# Holding an Acidic and Aromatic Patch: An Antibody Fv, One Step at a Time

Let's begin with the surface our binder covers. It is a patch of helices and loops on a DUF7673 domain-containing protein from Burkholderiaceae. Aromatic rings sit there beside acidic and basic side chains, so a binder has both greasy and charged partners to satisfy.

Target sequence: MELPGLLPKFERDMGALATHRLLANCLERDGQAAASLADFLLSLYDARVAKLDAYILCRCIEAEHFEDVLFVMRWFRFAENGFDIHHVFGYERGTALMRALMQKFRTGYDK

The binder is an antibody Fv, with a heavy chain (HC) and a light chain (LC), numbered sequentially along each chain.

Starting binder, both chains: VH: EVQLVQSGAEVKKPGESLKISCKGSGYDVTLYLIGWVRQMPGKGLEWMGFIVFDNGEINYAPSFQGQVTISADKSISTAYLQWSSLKASDTAMYYCARKPTRRPELGLDSWGQGTLVTVSS VL: DIQMTQSPSSLSASVGDRVTITCRASQSIFGYLAWYQQKPGKAPKLLIYAADKLQSGVPSRFSGSGSGTDFTLTISSLQPEDFATYYCQQIFSSPFTFGQGTKVEIK

At the start, HC Leu33, Phe50 and Val52 all rest against target Tyr91. HC Glu57 hydrogen-bonds to the backbone of target Tyr91 and Glu92. The third heavy-chain loop reaches target Tyr45, Asp46, Arg48 and Asp84, while the light chain covers target Arg99, Met102, Arg106 and Tyr109.

Structures and outcomes alike are computed, not measured: each effect comes from comparing how a prediction model rates the interface before and after. At each step, the replacements go into the best design so far, which I'll call the parent. Try to guess each result from the heading.

## Step 1: LC Y32N + LC A50Q

LC Y32N + LC A50Q, when placed in the parent, is predicted to shift binding to the target strongly in the unfavorable direction. The parent stays as it was.

In the parent, Tyr32, in the first light-chain loop, hydrogen-bonds to target Asp46 and lies against target Met102. Ala50, in the second loop, only grazes target Arg48. The model can't place the variant reliably, so its new contacts can't be read. Losing the aromatic ring beside Met102 may contribute, but the pair was tested together.

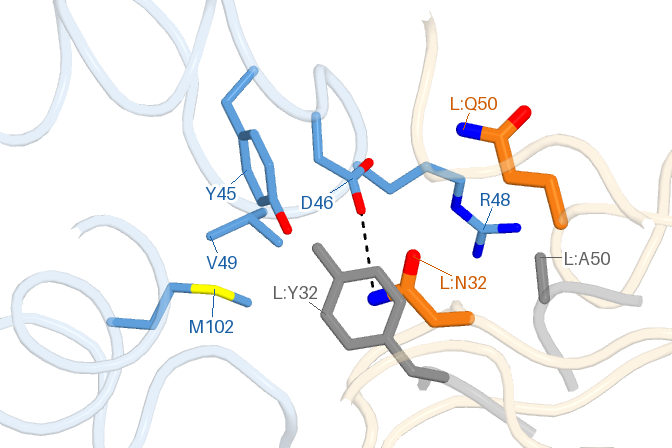
Close-up of LC Y32N and LC A50Q, with the old side chains in gray, the new ones in orange and the target's residues, including Asp46, Arg48 and Met102, in blue. Only one of the repeated predictions is pictured each time, with dashes for its possible hydrogen bonds; only those that persist from model to model count as bonds in the text.

## Step 2: HC E105K + LC S93Y

When you put HC E105K + LC S93Y into the binder, predicted affinity for the target falls a long way. We keep the parent.

Glu105, in the third heavy-chain loop, touches target Arg48 but also sits near target Asp46, a like charge. Ser93, in the third light-chain loop, has no lasting contact. Lysine should suit Asp46 and displease Arg48, so charge alone predicts no clear winner. With no dependable pose for the variant, the contacts leave this drop unexplained.

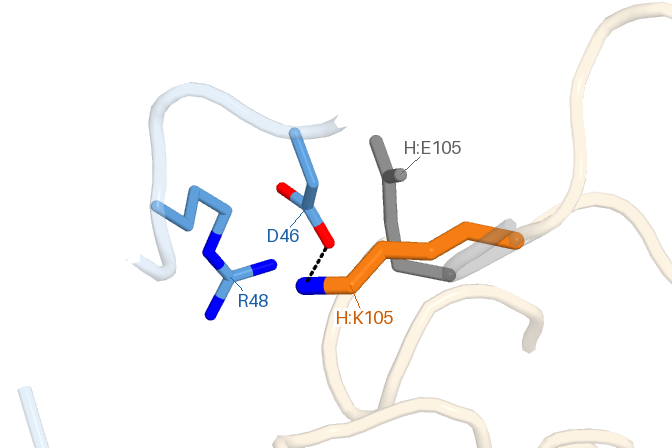
Close-up of HC E105K beside target Asp46 and Arg48.

## Step 3: HC F50N + HC V52F

Should HC F50N + HC V52F be adopted, the target is expected to be held more weakly. The parent stands.

Both residues belong to the second heavy-chain loop, and both press on target Tyr91 in the parent. Phe52 keeps that contact; Asn50 loses it. HC Leu33 also comes away from Tyr91, although HC Asp54 and Asn55 move onto it. A likely reason is that polar asparagine is a poorer neighbor for an aromatic ring than phenylalanine.

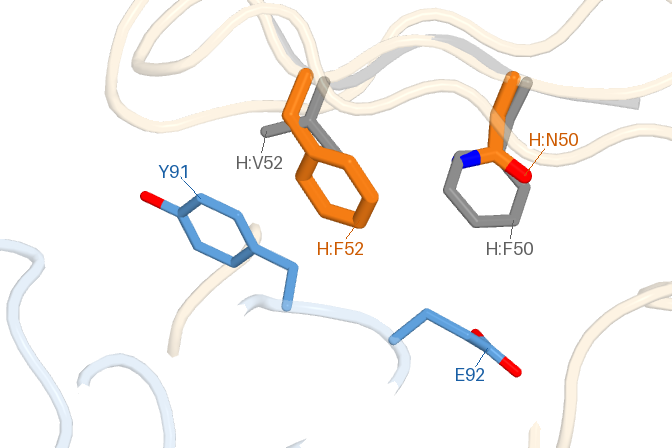
Close-up of HC V52F and HC F50N beside target Tyr91 and Glu92.

## Step 4: HC L33H + HC P104G

A note on HC L33H + HC P104G: the pair is predicted to weaken affinity for the target severely. The parent is unchanged.

Leu33, in the first heavy-chain loop, rests on target Tyr91. Pro104, in the third, covers target Tyr45 and Asp46. The variant has no trustworthy pose, so we can't see what replaces those contacts. Glycine has no side chain to cover Tyr45, which may be part of the trouble; the histidine's share is unknown.

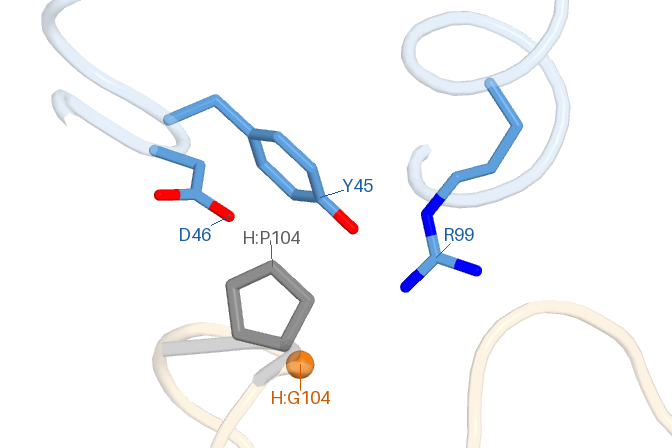
Close-up of HC P104G, with target Tyr45, Asp46 and Arg99.

## Step 5: LC S28R + LC S94T

LC S28R + LC S94T, when placed in the parent, is predicted to shift binding to the target favorably. Both replacements are carried forward.

Ser28, in the first light-chain loop, makes no lasting contact. Arg28 hydrogen-bonds through its side chain to the backbone of target Tyr109. Thr94, in the third loop, keeps serine's hydrogen bond to target Glu92 and adds surface contact. Nearby, LC Asp52 gains a salt bridge with target Lys111. Arginine's longer, polar side chain plausibly helps by reaching a partner that serine missed, though threonine came along with it.

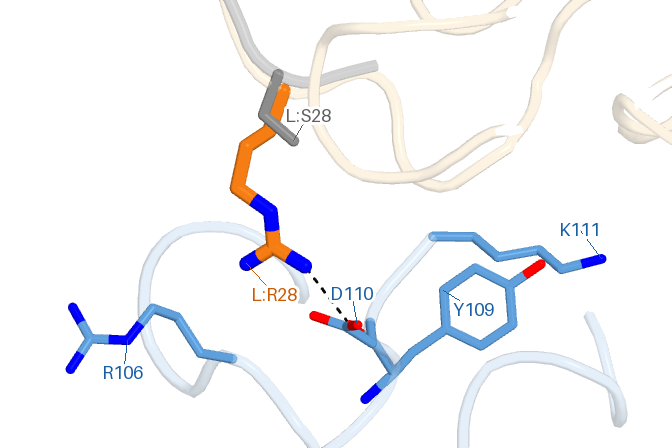
Close-up of LC S28R near target Arg106, Tyr109, Asp110 and Lys111.

## Step 6: HC D54I + LC F92V

When you put HC D54I + LC F92V into the binder, predicted affinity for the target rises. This pair, too, joins the parent.

Asp54, in the second heavy-chain loop, merely brushes target Lys9, and Ile54 finds nothing steady. In the third light-chain loop, Phe92 touches target Arg99 and Met102, whereas Val92 keeps only Arg99. Elsewhere, HC Asn59 gains a hydrogen bond to target Glu92 while LC Thr94 loses its own. On paper that is hardly an improvement, so the contacts don't really account for the gain.

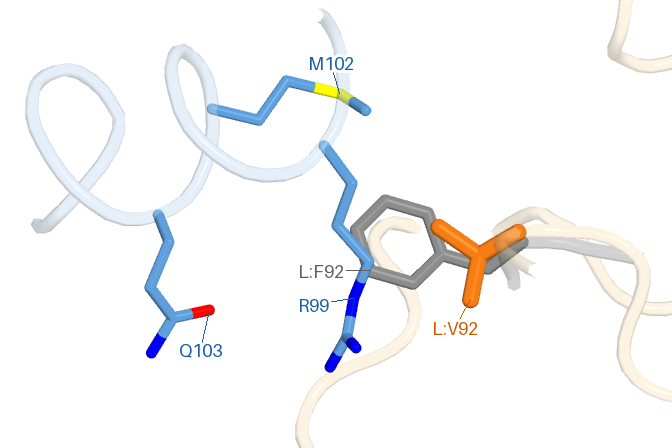
Close-up of LC F92V near target Arg99, Met102 and Gln103.

## Step 7: HC P100V + LC V92M

Should HC P100V + LC V92M be adopted, the target is expected to be held more weakly. We stay with the parent.

Pro100, in the third heavy-chain loop, has only a glancing contact with target Tyr91, and Val100 has no steady one. Met92 still touches target Arg99 and adds a hydrogen bond to it from its own backbone. LC Thr94 regains its bond to target Glu92, but HC Asn59 loses the one it had. The local picture looks no poorer, so the cause remains open.

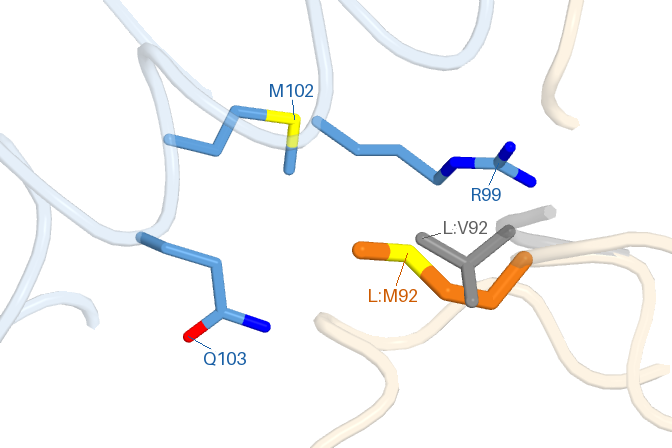
Close-up of LC V92M near target Arg99, Met102 and Gln103.

## Step 8: HC L31G + HC N55D

A note on HC L31G + HC N55D: the pair is predicted to improve affinity for the target. Both replacements enter the parent.

Residue 31, in the first heavy-chain loop, skims target Asn81 and Gly82 as leucine and does the same as glycine. In the second loop, Asn55 had no steady partner, while Asp55 meets target Phe83. Its neighbor, HC Ile54, now settles against target Glu80, Gly82 and Phe83. A nonpolar side chain meeting an aromatic ring is a reasonable source of the gain, though we can't say which replacement brought it about.

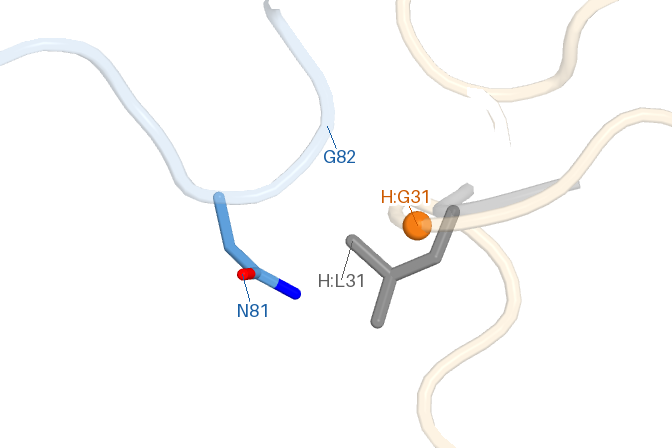
Close-up of HC L31G beside target Asn81 and Gly82.

## Step 9: HC P104Y + LC V92D

HC P104Y + LC V92D, when placed in the parent, is predicted to shift binding to the target strongly in the unfavorable direction. The parent remains.

Here is the puzzle: Tyr104 touches target Tyr45, Tyr91 and Thr95, where proline touched only Tyr45. Asp92 keeps contact with target Arg99 and adds a salt bridge. Yet HC Arg102 loses its hold on target Asn81 and Phe83. Perhaps the larger tyrosine disturbs its own loop. Either way, extra local contacts don't guarantee a better interface.

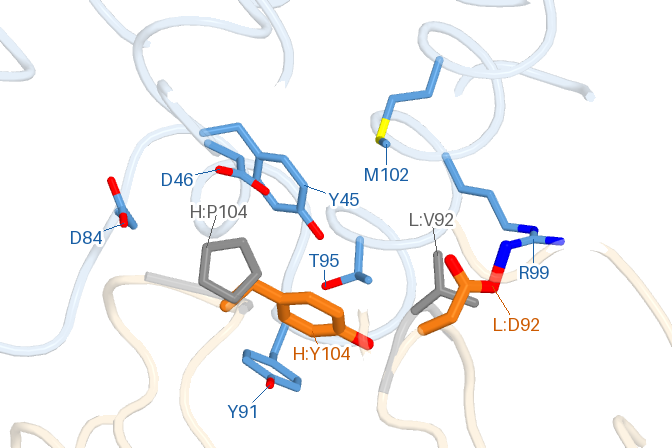
Close-up of HC P104Y and LC V92D, with target residues including Tyr45, Tyr91, Thr95 and Arg99.

## Step 10: HC E57H + LC G31E

When you put HC E57H + LC G31E into the binder, predicted affinity for the target falls a long way. The parent is kept.

Glu57, in the second heavy-chain loop, touches target Gly90 and Tyr91 and hydrogen-bonds to the backbone of Tyr91 and Glu92, despite sitting near Glu92's like charge. His57 turns to Glu92 alone. In the first light-chain loop, Glu31 gains a salt bridge with target Arg48 but gives up a backbone-to-backbone bond with target Lys111. Histidine's different shape and charge may not suit Glu57's several roles.

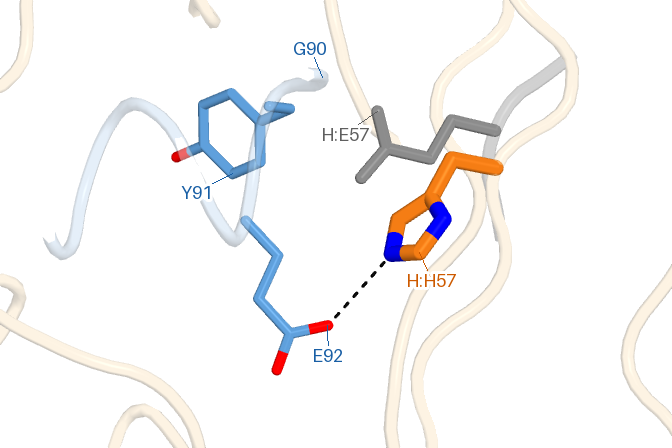
Close-up of HC E57H beside target Gly90, Tyr91 and Glu92.

## Step 11: HC E57V + LC S93D

Should HC E57V + LC S93D be adopted, the target is expected to be held more weakly. The parent stands.

Val57 still touches target Gly90 but loses Tyr91 and both backbone hydrogen bonds. Asp93 gains a salt bridge with target Arg99, where serine had only a fleeting touch. The likely weakness is at position 57, since valine's nonpolar side chain can't form hydrogen bonds. The new salt bridge, at any rate, doesn't rescue the pair.

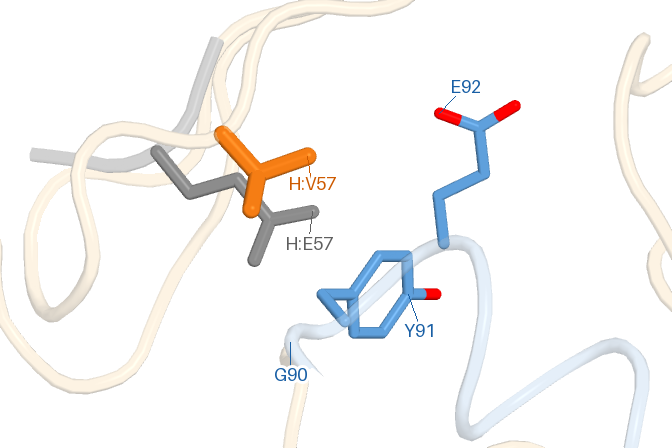
Close-up of HC E57V beside target Gly90, Tyr91 and Glu92.

## Step 12: HC E57D + LC S93N

A note on HC E57D + LC S93N: the pair is predicted to weaken affinity for the target. Again we keep the parent.

This is the gentlest change at position 57, retaining the charge. Asp57 even keeps the hydrogen bonds to the backbone of target Tyr91 and Glu92, but its contact with Gly90 and the Tyr91 side of the patch is gone. Asn93 settles on target Arg99. Aspartate is shorter than glutamate, which may explain the lost coverage.

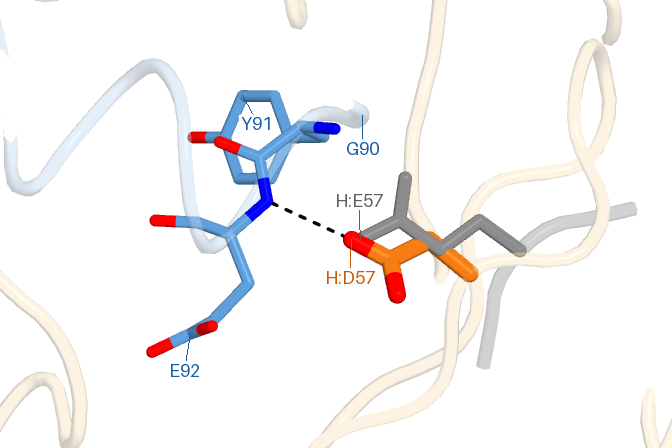
Close-up of HC E57D beside target Gly90, Tyr91 and Glu92.

## Step 13: LC F30G + LC D52I

LC F30G + LC D52I, when placed in the parent, is predicted to shift binding to the target strongly in the unfavorable direction. The parent is unchanged.

Phe30, in the first light-chain loop, covers target Met102, Gln103 and Tyr109. Asp52, in the second, holds target Lys111 through a salt bridge. Glycine offers no ring and isoleucine no charge, so both contacts are probably forfeited. The variant's pose is too uncertain to confirm it.

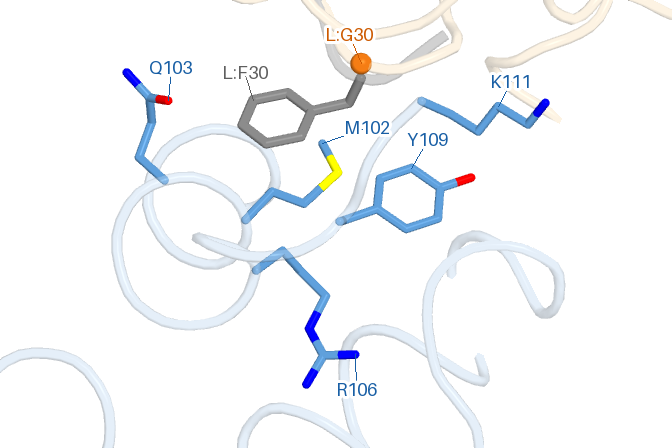
Close-up of LC F30G, the variant laid onto the earlier design's pose, near target Met102, Gln103 and Tyr109.

## Step 14: HC T30K + LC F30Y

When you put HC T30K + LC F30Y into the binder, predicted affinity for the target holds about level. The parent isn't replaced.

Lys30, in the first heavy-chain loop, forms a salt bridge with target Glu80, where threonine barely reached Gly82. On the light chain, Tyr30 touches the same three target residues as Phe30. Meanwhile, HC Arg102 loses its contacts with target Asn81. Tyrosine keeps the aromatic ring, which fits the steady result.

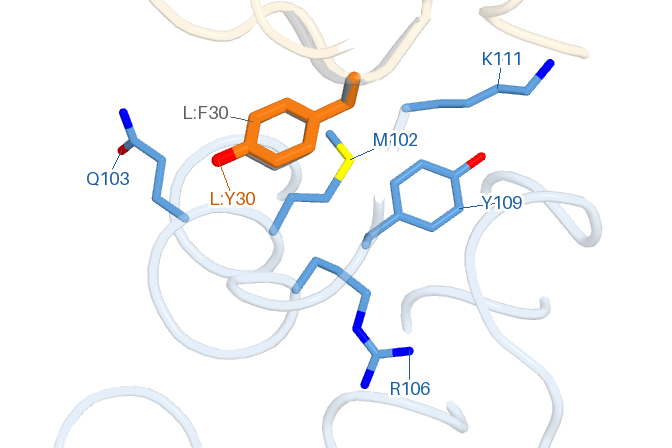
Close-up of LC F30Y near target Met102, Gln103, Arg106, Tyr109 and Lys111.

## Step 15: HC F50L + LC F30G

Should HC F50L + LC F30G be adopted, the target is expected to be held far more weakly. The parent remains.

Leu50 only grazes target Tyr91, which Phe50 covered. Gly30 leaves Met102, Gln103 and Tyr109 for a faint touch on target Asp110 and Lys111. The whole binder also shifts on the target, so individual contacts need cautious reading. Losing two aromatic side chains at once is a plausible cause.

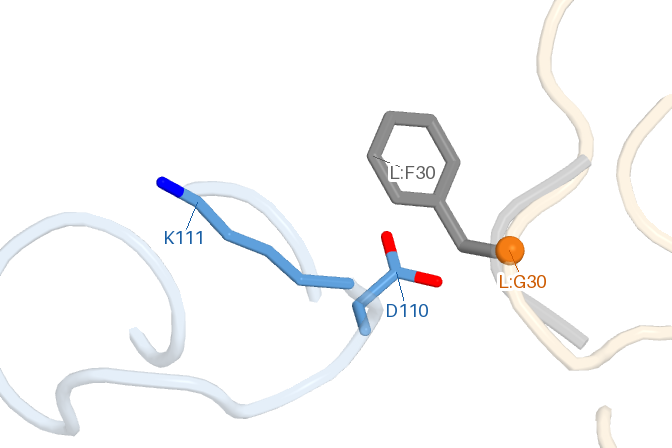
Close-up of LC F30G, the old binder laid onto the new pose, near target Asp110 and Lys111.

## Step 16: HC F50D + LC F96M

A note on HC F50D + LC F96M: the pair is predicted to weaken affinity for the target severely. We hold on to the parent.

Phe50 and Phe96, the latter in the third light-chain loop, approach target Tyr91 from different chains. The variant can't be placed with confidence. Still, a charged aspartate is an unlikely substitute for a ring against Tyr91; methionine's part can't be separated.

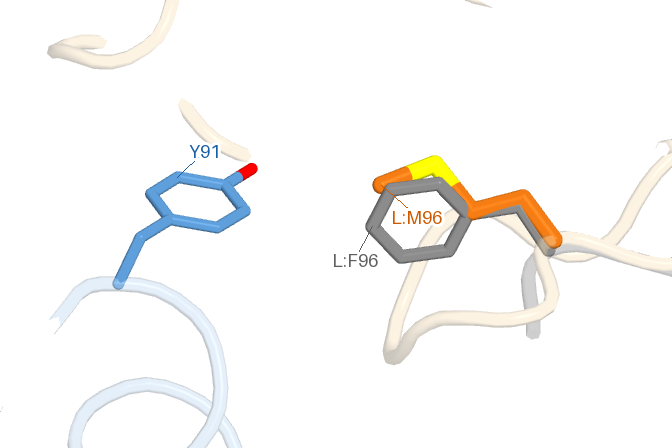
Close-up of LC F96M, the variant laid onto the earlier design's pose, beside target Tyr91.

## Step 17: HC I54D + LC R28S

HC I54D + LC R28S, when placed in the parent, is predicted to shift binding to the target strongly in the unfavorable direction. The parent stays.

Both positions return to their starting residues. Ile54 leaves target Glu80, Gly82 and Phe83, and Asp54 just brushes Lys9. Arg28 had hydrogen-bonded through its side chain to the backbone of target Arg106 and Tyr109, and through its own backbone to Arg99; Ser28 has no steady contact. Swapping a nonpolar side chain for an acid near Glu80 and Phe83 probably hurts, as does losing arginine's reach.

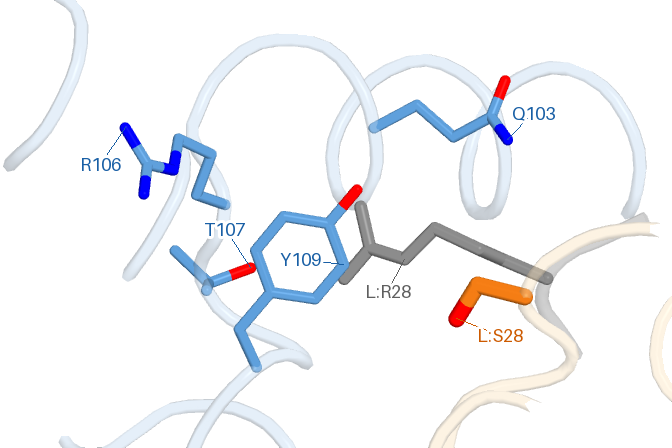
Close-up of LC R28S near target Gln103, Arg106, Thr107 and Tyr109.

## Step 18: HC R102H + HC P104M

When you put HC R102H + HC P104M into the binder, predicted affinity for the target falls a long way. The parent is retained.

Arg102, in the third heavy-chain loop, hydrogen-bonds to the backbone of target Glu80, Asn81 and Phe83. His102 keeps only a contact with target Asp84. Met104, like tyrosine before it, gains Tyr91 and Thr95 alongside Tyr45, again without benefit. Histidine is shorter than arginine, so it may simply not reach those backbone partners.

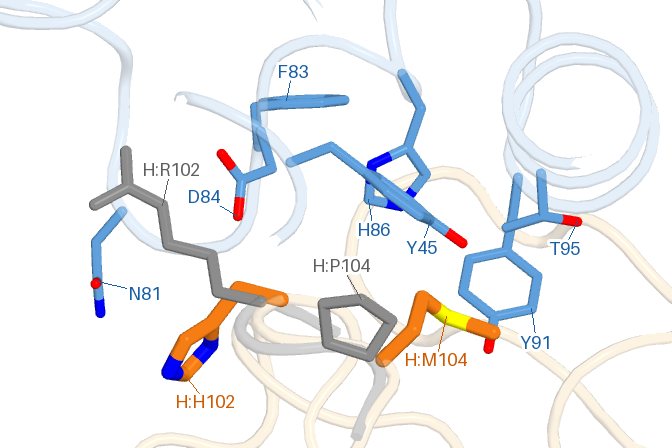
Close-up of HC R102H and HC P104M, with target residues including Tyr45, Asn81, Phe83, Asp84 and Tyr91.

## Where we end up

The best design is the parent that emerged from step 8. It carries HC L31G, D54I and N55D, with LC S28R, F92V and S94T, and is predicted to bind far better than the start.

Final binder, both chains: VH: EVQLVQSGAEVKKPGESLKISCKGSGYDVTGYLIGWVRQMPGKGLEWMGFIVFIDGEINYAPSFQGQVTISADKSISTAYLQWSSLKASDTAMYYCARKPTRRPELGLDSWGQGTLVTVSS VL: DIQMTQSPSSLSASVGDRVTITCRASQRIFGYLAWYQQKPGKAPKLLIYAADKLQSGVPSRFSGSGSGTDFTLTISSLQPEDFATYYCQQIVSTPFTFGQGTKVEIK

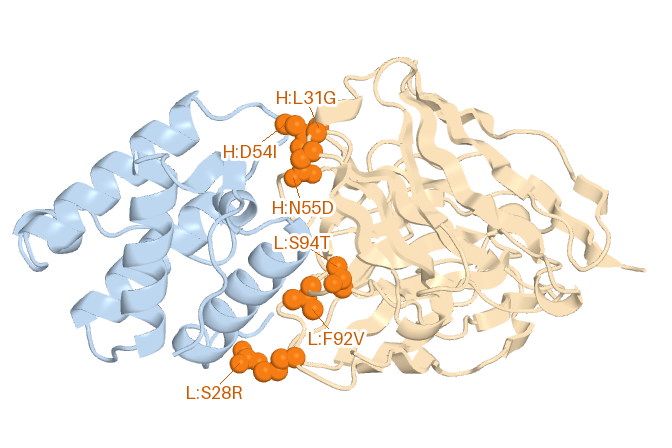
The whole final complex, with the target in pale blue, the binder in pale orange and the side chains that differ from the start as orange spheres.

## What this target wants from a binder

The predictions favor a nonpolar, largely aromatic cluster around target Tyr91. At HC position 50, asparagine, leucine and aspartate all accompany losses, so phenylalanine is the safe choice. HC Leu33 and LC Phe96 look worth keeping, on thinner evidence.

Beside that cluster, keep glutamate at HC 57: histidine, valine and aspartate all came with weaker predictions. Keep proline at HC 104, where glycine, tyrosine and methionine each went with a large drop. Arginine at HC 102 suits the exposed backbone around target Asn81 and Phe83, and isoleucine at HC 54 suits Phe83 itself.

On the light chain, position 30 needs an aromatic ring; phenylalanine and tyrosine look interchangeable, while glycine fails twice. Arginine at 28 reaches the backbone near target Tyr109, Asp52 pairs with Lys111, and Tyr32 serves Asp46 and Met102. At 92, valine is favored over the alternatives tried.

Avoid polar or acidic side chains against Tyr91, and don't chase a new salt bridge to Arg99 for its own sake. Since every step changed two residues, treat each single-residue lesson as a strong hint, not proof. Whether any of these designs really binds is still unknown.